Client: The target is holo-[acyl-carrier-protein] synthase from Erysipelothrix.

Target sequence: MEHLNLQFQIKPGTDIVYMPRFIDKVDDARWITKILTPKEQTLFYRLQSPKRRLEFICGRFAAKEAYSKAKGVGIGEIDFLDVEILADDLGKPVSECMNVSISHDQDYALAMVIVYENI

Starting minibinder: SELEELIEYAMEKILEIFAVLLKEGKIKPSAIEEAIQEAAEYFFSLILDENLTLEELKEKIIEYFKENYGIDVSEFFDNQ

A model of the two together, with the target as the first chain:
Amino acid sequence: MEHLNLQFQIKPGTDIVYMPRFIDKVDDARWITKILTPKEQTLFYRLQSPKRRLEFICGRFAAKEAYSKAKGVGIGEIDFLDVEILADDLGKPVSECMNVSISHDQDYALAMVIVYENI
Amino acid sequence: SELEELIEYAMEKILEIFAVLLKEGKIKPSAIEEAIQEAAEYFFSLILDENLTLEELKEKIIEYFKENYGIDVSEFFDNQ
Repeated sequence: MEHLNLQFQIKPGTDIVYMPRFIDKVDDARWITKILTPKEQTLFYRLQSPKRRLEFICGRFAAKEAYSKAKGVGIGEIDFLDVEILADDLGKPVSECMNVSISHDQDYALAMVIVYENI
Repeated sequence: SELEELIEYAMEKILEIFAVLLKEGKIKPSAIEEAIQEAAEYFFSLILDENLTLEELKEKIIEYFKENYGIDVSEFFDNQ
């Protein structure tokens, strides 16, 4: 039974971000466009609170770094714009390329991902 | 920082365990995101709020998987 299924390599990744690191960049449109896709920017700019905006972009930054770690690629191999993390109706992060969890507590954003690759 | 390193250690171990559970069919793909998020929120808060040693953290992870999944994961820590 097991060998009848397509084999997937399961690649986990995690990253943690100290959000004050980016407090001076959250209003910098040039930086935002390097990190967020156009659809993600739409979600970002709908947020009215500076705190919510910082949490959003730090969470996506952490998730995209976690994705890069899971893929095992070197620096600069993964463009942040190659990964898109939108939201469902409840605001839960969703991605077509991975399972993703984003959490915020105190000054930190934490992302945990699972990437599936065909062997 | 030492705190960030402890968080990263915990999350890497938790993900390693969940990856094995997925591969062995002990947790469904449809349940994995919620399972990861619940574990992440628990340990994230625990580590930020408590002054845990590495040994205490390992014990908490083993306890968590025993209590929530009925699985002994102590082998993931045997080669330290």

Consultant: All the structures and binding outcomes here are computer predictions, not measurements.

Client: What does Glu4Lys do in the binder's first helix?

Consultant: Glu4 rests against the target's Ile16 and Tyr108. With lysine, predicted affinity is far lower. Lys4 keeps Ile16 but loses Tyr108, and the distant salt bridge from binder Glu33 to target Lys92 disappears. Reversing the charge may unsettle the fit, so the starting design remains the current lead.

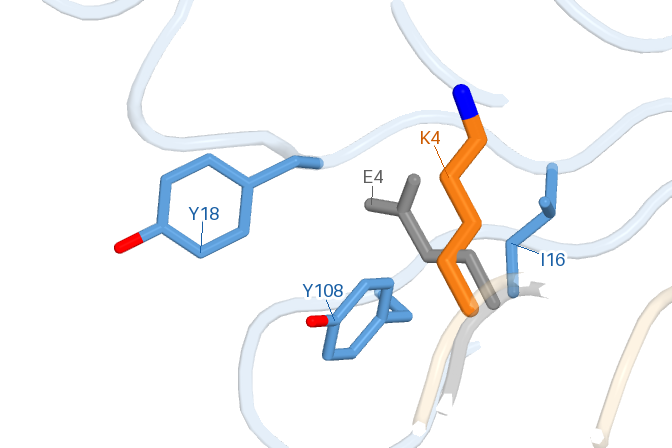
Glu4Lys near target Ile16, Tyr18 and Tyr108, with the old side chain in gray, the new one in orange and target residues in blue. The close-ups each come from a single predicted structure, whose polar contacts are dashed; only those that persist from model to model count as bonds in the text.

Client: And Lys23Val, further along that helix?

Consultant: Lys23 only grazes the target's Ile10. The modelled interaction gets much weaker, and no reliable binding position emerges. So slight a contact doesn't explain the loss, though valine is a poorer helix former than lysine.

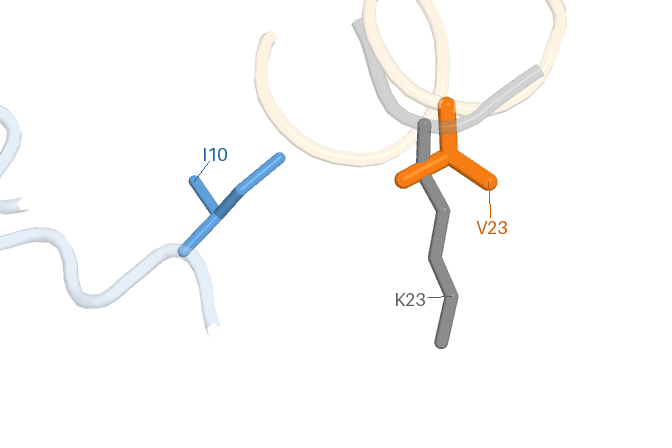
Lys23Val beside target Ile10, with the variant overlaid on the earlier pose.

Client: What about its neighbor, with Leu22Glu?

Consultant: Leu22 lies against the target's Ile10. This mutation is computed to be strongly unfavorable, leaving the binder's placement uncertain. A charged carboxylate is probably a poor partner for that hydrophobic side chain.

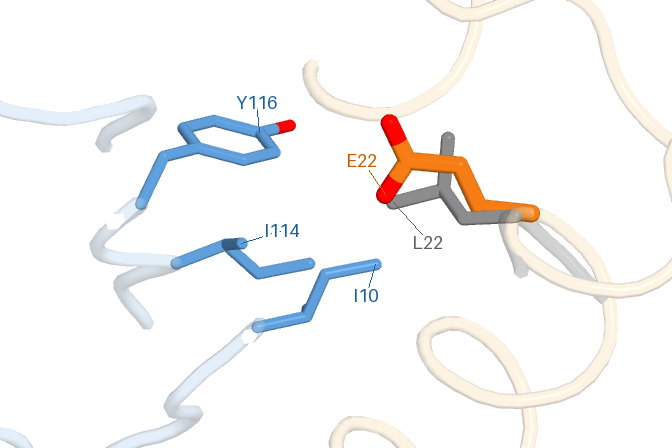
Leu22Glu superimposed on the earlier pose, with target Ile10, Ile114 and Tyr116.

Client: How does Glu8Arg fare?

Consultant: Glu8 touches the target's Ile16 and sits near Asp15, another negative charge. Predicted affinity is about the same. Arg8 avoids that pairing, but leaves Ile16 and approaches the target's positive Lys69, apparently swapping one repulsion for another. The current lead keeps glutamate.

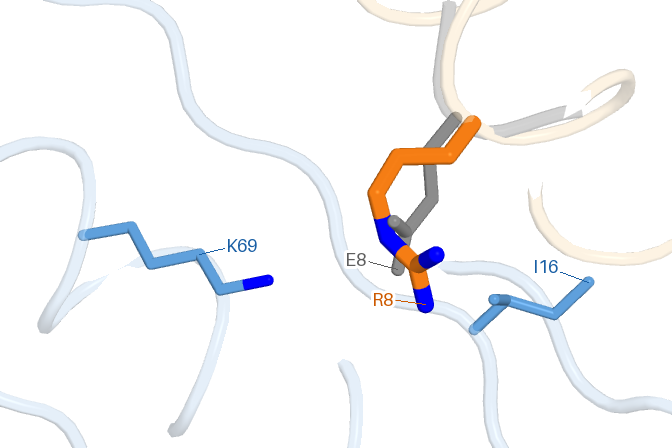
Glu8Arg with target Ile16 and Lys69.

Client: In the second helix, what comes of Gln37Lys?

Consultant: Gln37 leans on the target's Ser101. The modelled interaction hardly changes. Lys37 only brushes that serine, while binder Glu33 trades its salt bridge with target Lys92 and a backbone hydrogen bond for contacts with target Ile114 and Tyr116. These shifts may cancel out, and the mutation isn't kept.

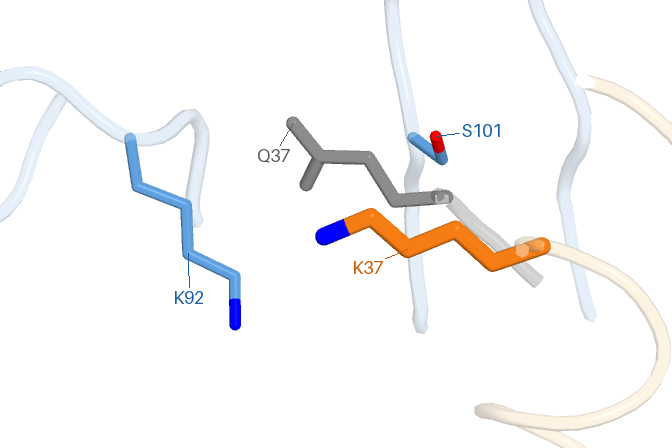
Gln37Lys with target Lys92 and Ser101.

Client: And Ile32Arg?

Consultant: Ile32 sits against the target's Asn99. Predicted affinity is much lower with arginine, and the binder finds no convincing pose. A long, charged side chain may be hard to accommodate where the compact isoleucine fits.

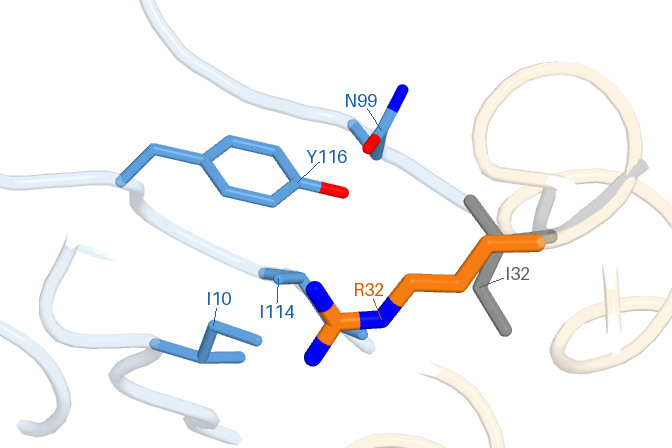
Ile32Arg overlaid on the earlier pose, among target Ile10, Asn99, Ile114 and Tyr116.

Client: Back in the first helix, what does Leu15Pro do?

Consultant: Leu15 nestles among the target's Pro12, Gly13, Met112 and Ile114. Proline is computed to be highly unfavorable, with no dependable bound arrangement. It lacks the backbone NH that a helix needs, so it probably distorts the helix as well as removing leucine's hydrophobic packing.

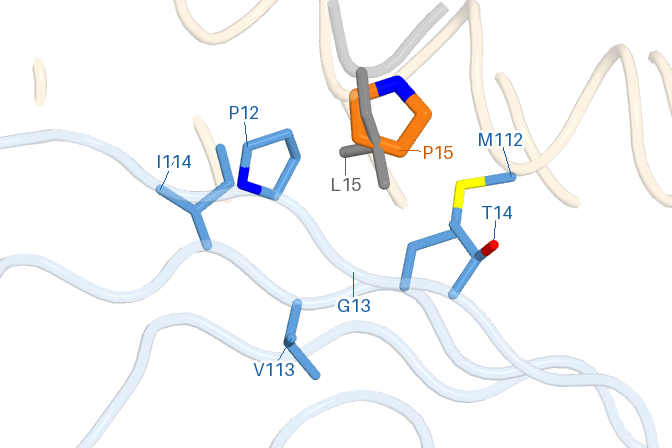
Leu15Pro with target Pro12, Gly13, Thr14, Met112 and Ile114.

Client: What if position 4 keeps its charge, as in Glu4Asp?

Consultant: The original glutamate spans the target's Ile16 and Tyr108. With aspartate the modelled interaction gets far weaker, and the pose is unresolved. Charge alone seems insufficient, and glutamate's extra methylene may supply the necessary reach.

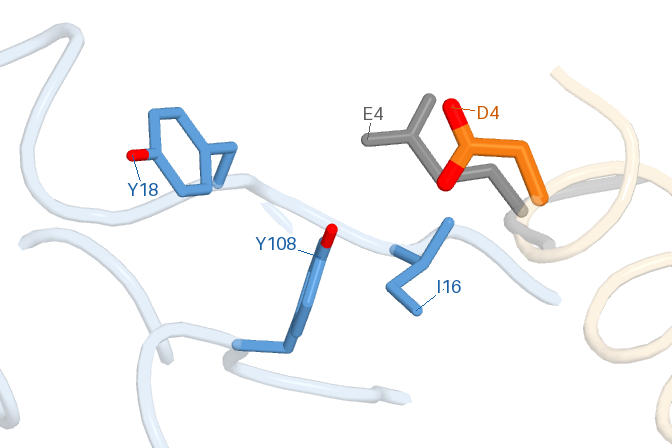
Glu4Asp laid onto the earlier pose, near target Ile16, Tyr18 and Tyr108.

Client: How about Phe44Met in the second helix?

Consultant: Phe44 covers the target's Ser103, His104, Asp105, Tyr108 and Leu110. Predicted affinity is higher with methionine. Met44 retains Asp105, Tyr108 and Leu110, and binder Gln37 gains a hydrogen bond to the backbone of target Ile102. A slimmer, flexible hydrophobic side chain may let the helix settle better against the strands. This variant becomes the current lead.

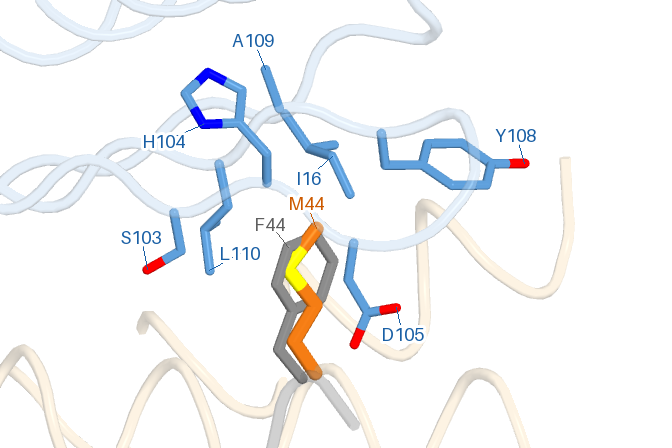
Phe44Met with target Ser103, His104, Asp105, Tyr108 and Leu110.

Client: What does Glu4Asp do on this new background?

Consultant: Glu4 meets the target's Ile16 and Tyr108 here too. The mutation is again computed to be very unfavorable. This time there is a pose: Asp4 touches Tyr108 and hydrogen-bonds to it, but loses Ile16. Since lysine loses Tyr108 instead, glutamate's advantage may lie in holding both together.

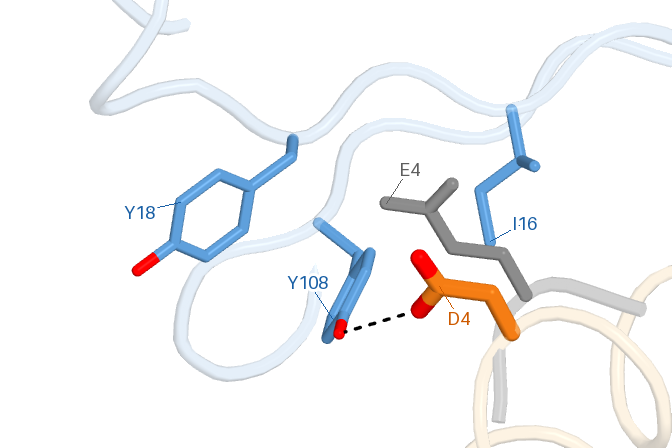
Glu4Asp with target Ile16, Tyr18 and Tyr108.

Client: And Ile36Met, in the second helix?

Consultant: Ile36 contacts the target's hydrophobic Met112 and Ile114. The modelled interaction gets stronger. Met36 keeps both and extends to Asn99, Val100 and Ser101. Binder Leu22 also reaches target Ile114, while binder Lys28 and Pro29 meet target Glu2 and Leu4, respectively. The longer, unbranched chain probably fills this surface more fully. The current lead now carries both Met36 and Met44.

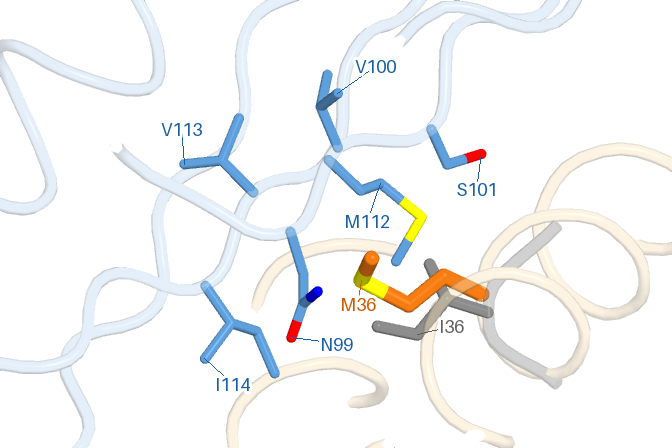
Ile36Met with target Asn99, Val100, Ser101, Met112 and Ile114.

Client: What happens with Asp49Glu?

Consultant: Asp49 hydrogen-bonds to Gln106 in a target loop. Predicted affinity stays roughly level. Glu49 makes only glancing contact with Gln106, which suggests that this hydrogen bond contributes little. Aspartate stays.

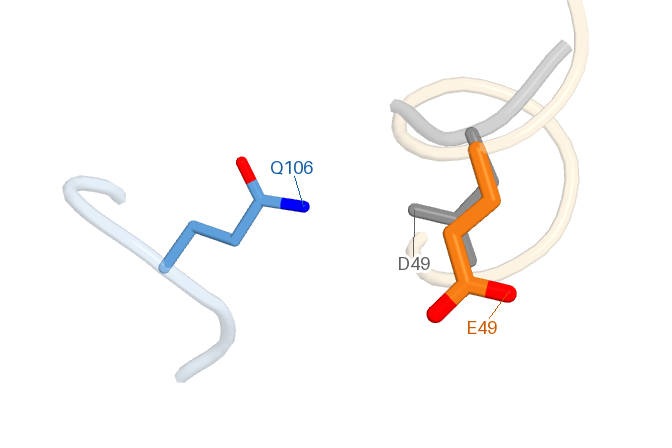
Asp49Glu beside target Gln106.

Client: Returning to position 44, what about Met44His?

Consultant: Met44 lies on the target's Asp105, Tyr108 and Leu110. Histidine makes the modelled interaction much weaker. It touches the same residues, although binder Gln37 loses a hydrogen bond it has to target Ser103 in the current lead, and the contacts with target Glu2 and Leu4 go. A polar ring probably suits the nonpolar surfaces of Tyr108 and Leu110 poorly.

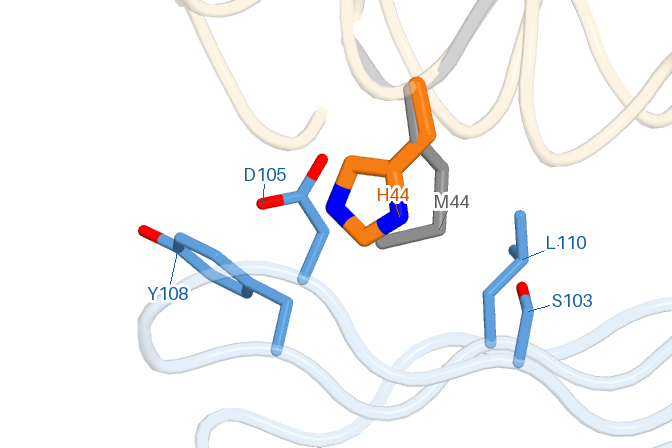
Met44His with target Ser103, Asp105, Tyr108 and Leu110.

Client: And Met44Gln?

Consultant: It replaces the same methionine against the target's Asp105, Tyr108 and Leu110. Predicted affinity is far lower. Gln44 touches Asp105 and Leu110 and hydrogen-bonds to Ser103 and the Tyr108 backbone, while binder Gln37 loses its own bond to Ser103. Glutamine is close to methionine in shape, so hydrophobic character seems to matter more here than new hydrogen bonds.

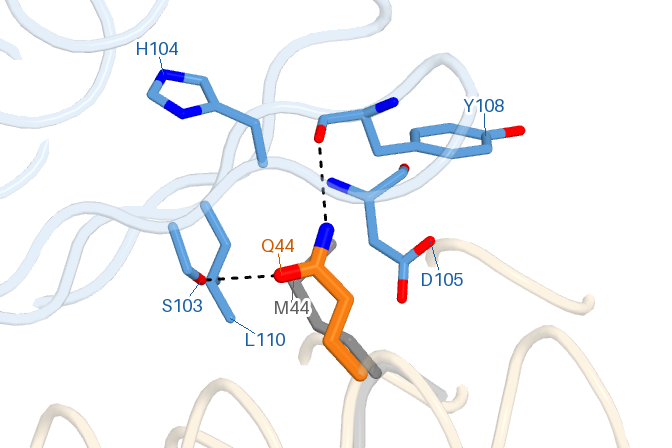
Met44Gln with target Ser103, His104, Asp105, Tyr108 and Leu110.

Client: What does Glu33Phe do?

Consultant: Glu33 forms a salt bridge with the target's Lys92 and hydrogen-bonds to Asn99 and the Val100 backbone. The swap is computed to be strongly unfavorable. Phe33 lies across the target's Asn99, Val100, Ser101 and Ile114 but can make none of those polar links, and binder Gln37 loses its bond to target Ile102. The added packing apparently cannot replace the polar network, so the current lead stands.

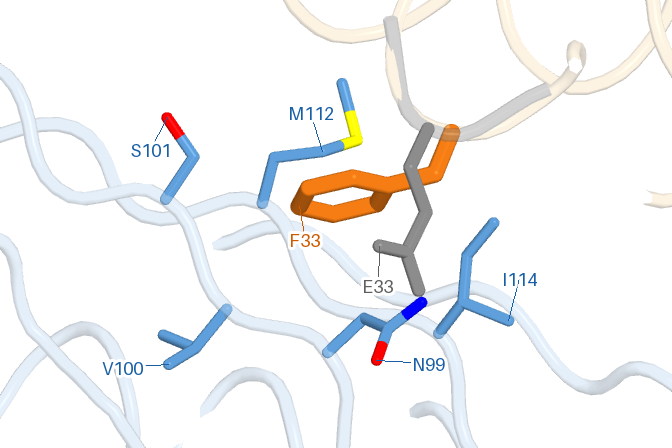
Glu33Phe with target Asn99, Val100, Ser101, Met112 and Ile114, the old binder overlaid on the new pose.

Client: How does Gln37His compare?

Consultant: In the current lead, Gln37 hydrogen-bonds to the target's Ser101, Ser103 and the Ile102 backbone. The modelled interaction is essentially unchanged. His37 keeps only the bond to Ser101. Together with the lysine variant, this suggests that the position tolerates different polar side chains. Glutamine is retained.

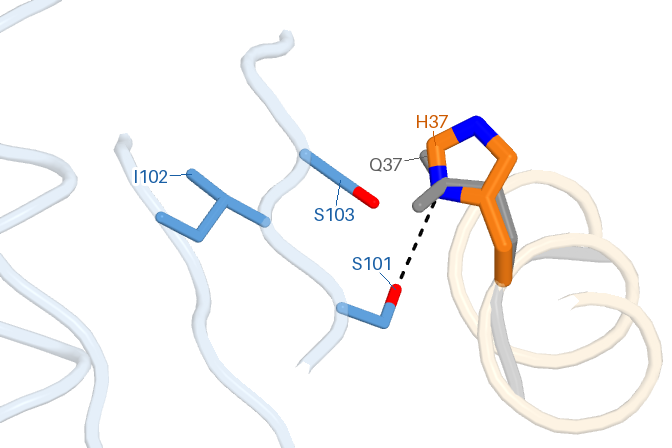
Gln37His with target Ser101, Ile102 and Ser103.

Client: And Met11Gly, in the first helix?

Consultant: Met11 presses against the target's Thr14, Leu110 and Met112. Predicted affinity shows no real change. Gly11 scarcely reaches Thr14 and Met112, but binder Ile7 picks up target Tyr108 and Leu110, and binder Ser1 hydrogen-bonds to Tyr108. Those contacts may make up for the missing side chain. The mutation isn't carried forward.

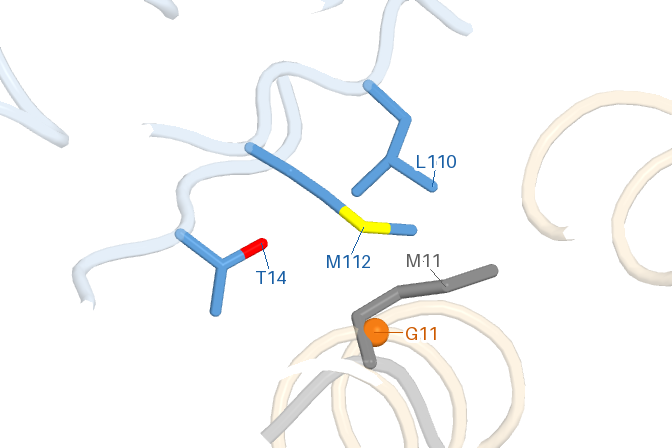
Met11Gly with target Thr14, Leu110 and Met112.

Client: Which design comes out best overall?

Consultant: The one combining Phe44Met and Ile36Met. Its predicted affinity is far higher than the starting design's, and its interface is modelled with confidence.

Final sequence: SELEELIEYAMEKILEIFAVLLKEGKIKPSAIEEAMQEAAEYFMSLILDENLTLEELKEKIIEYFKENYGIDVSEFFDNQ

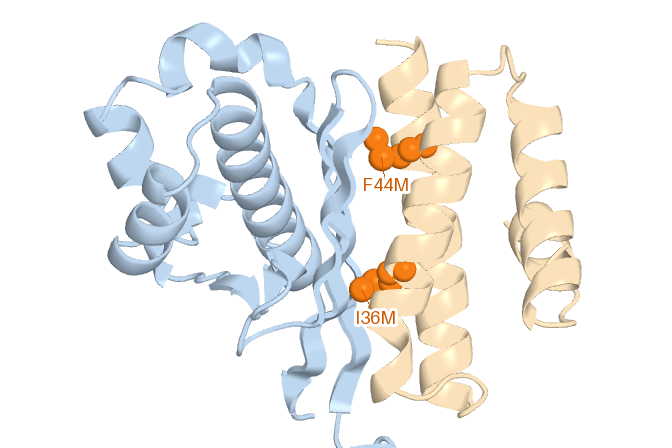
The final complex, with the target in pale blue, the binder in pale orange and the side chains that differ from the start as orange spheres.

Client: So what does this target want from a binder?

Consultant: The predictions favor helices that lay hydrophobic side chains across the target's strands. Flexible methionine does best among the residues tried at binder position 36, over target Met112 and Ile114, and at position 44, against target Tyr108 and Leu110. They also favor keeping the binder's Leu15, Leu22 and Ile32, although each is compared only with a drastic replacement.

Alongside that packing, they favor glutamate at binder position 33, for target Lys92, Asn99 and the Val100 backbone, and at position 4, where it spans target Ile16 and Tyr108. Binder positions 8, 11, 37 and 49 accept the substitutions tried with little predicted gain or loss.

The changes to avoid, by these predictions, are polar residues at binder position 44, glutamate at 22, arginine at 32, proline at 15, phenylalanine at 33, and lysine or aspartate at 4. Valine at 23 belongs with them, for reasons the contacts leave unclear.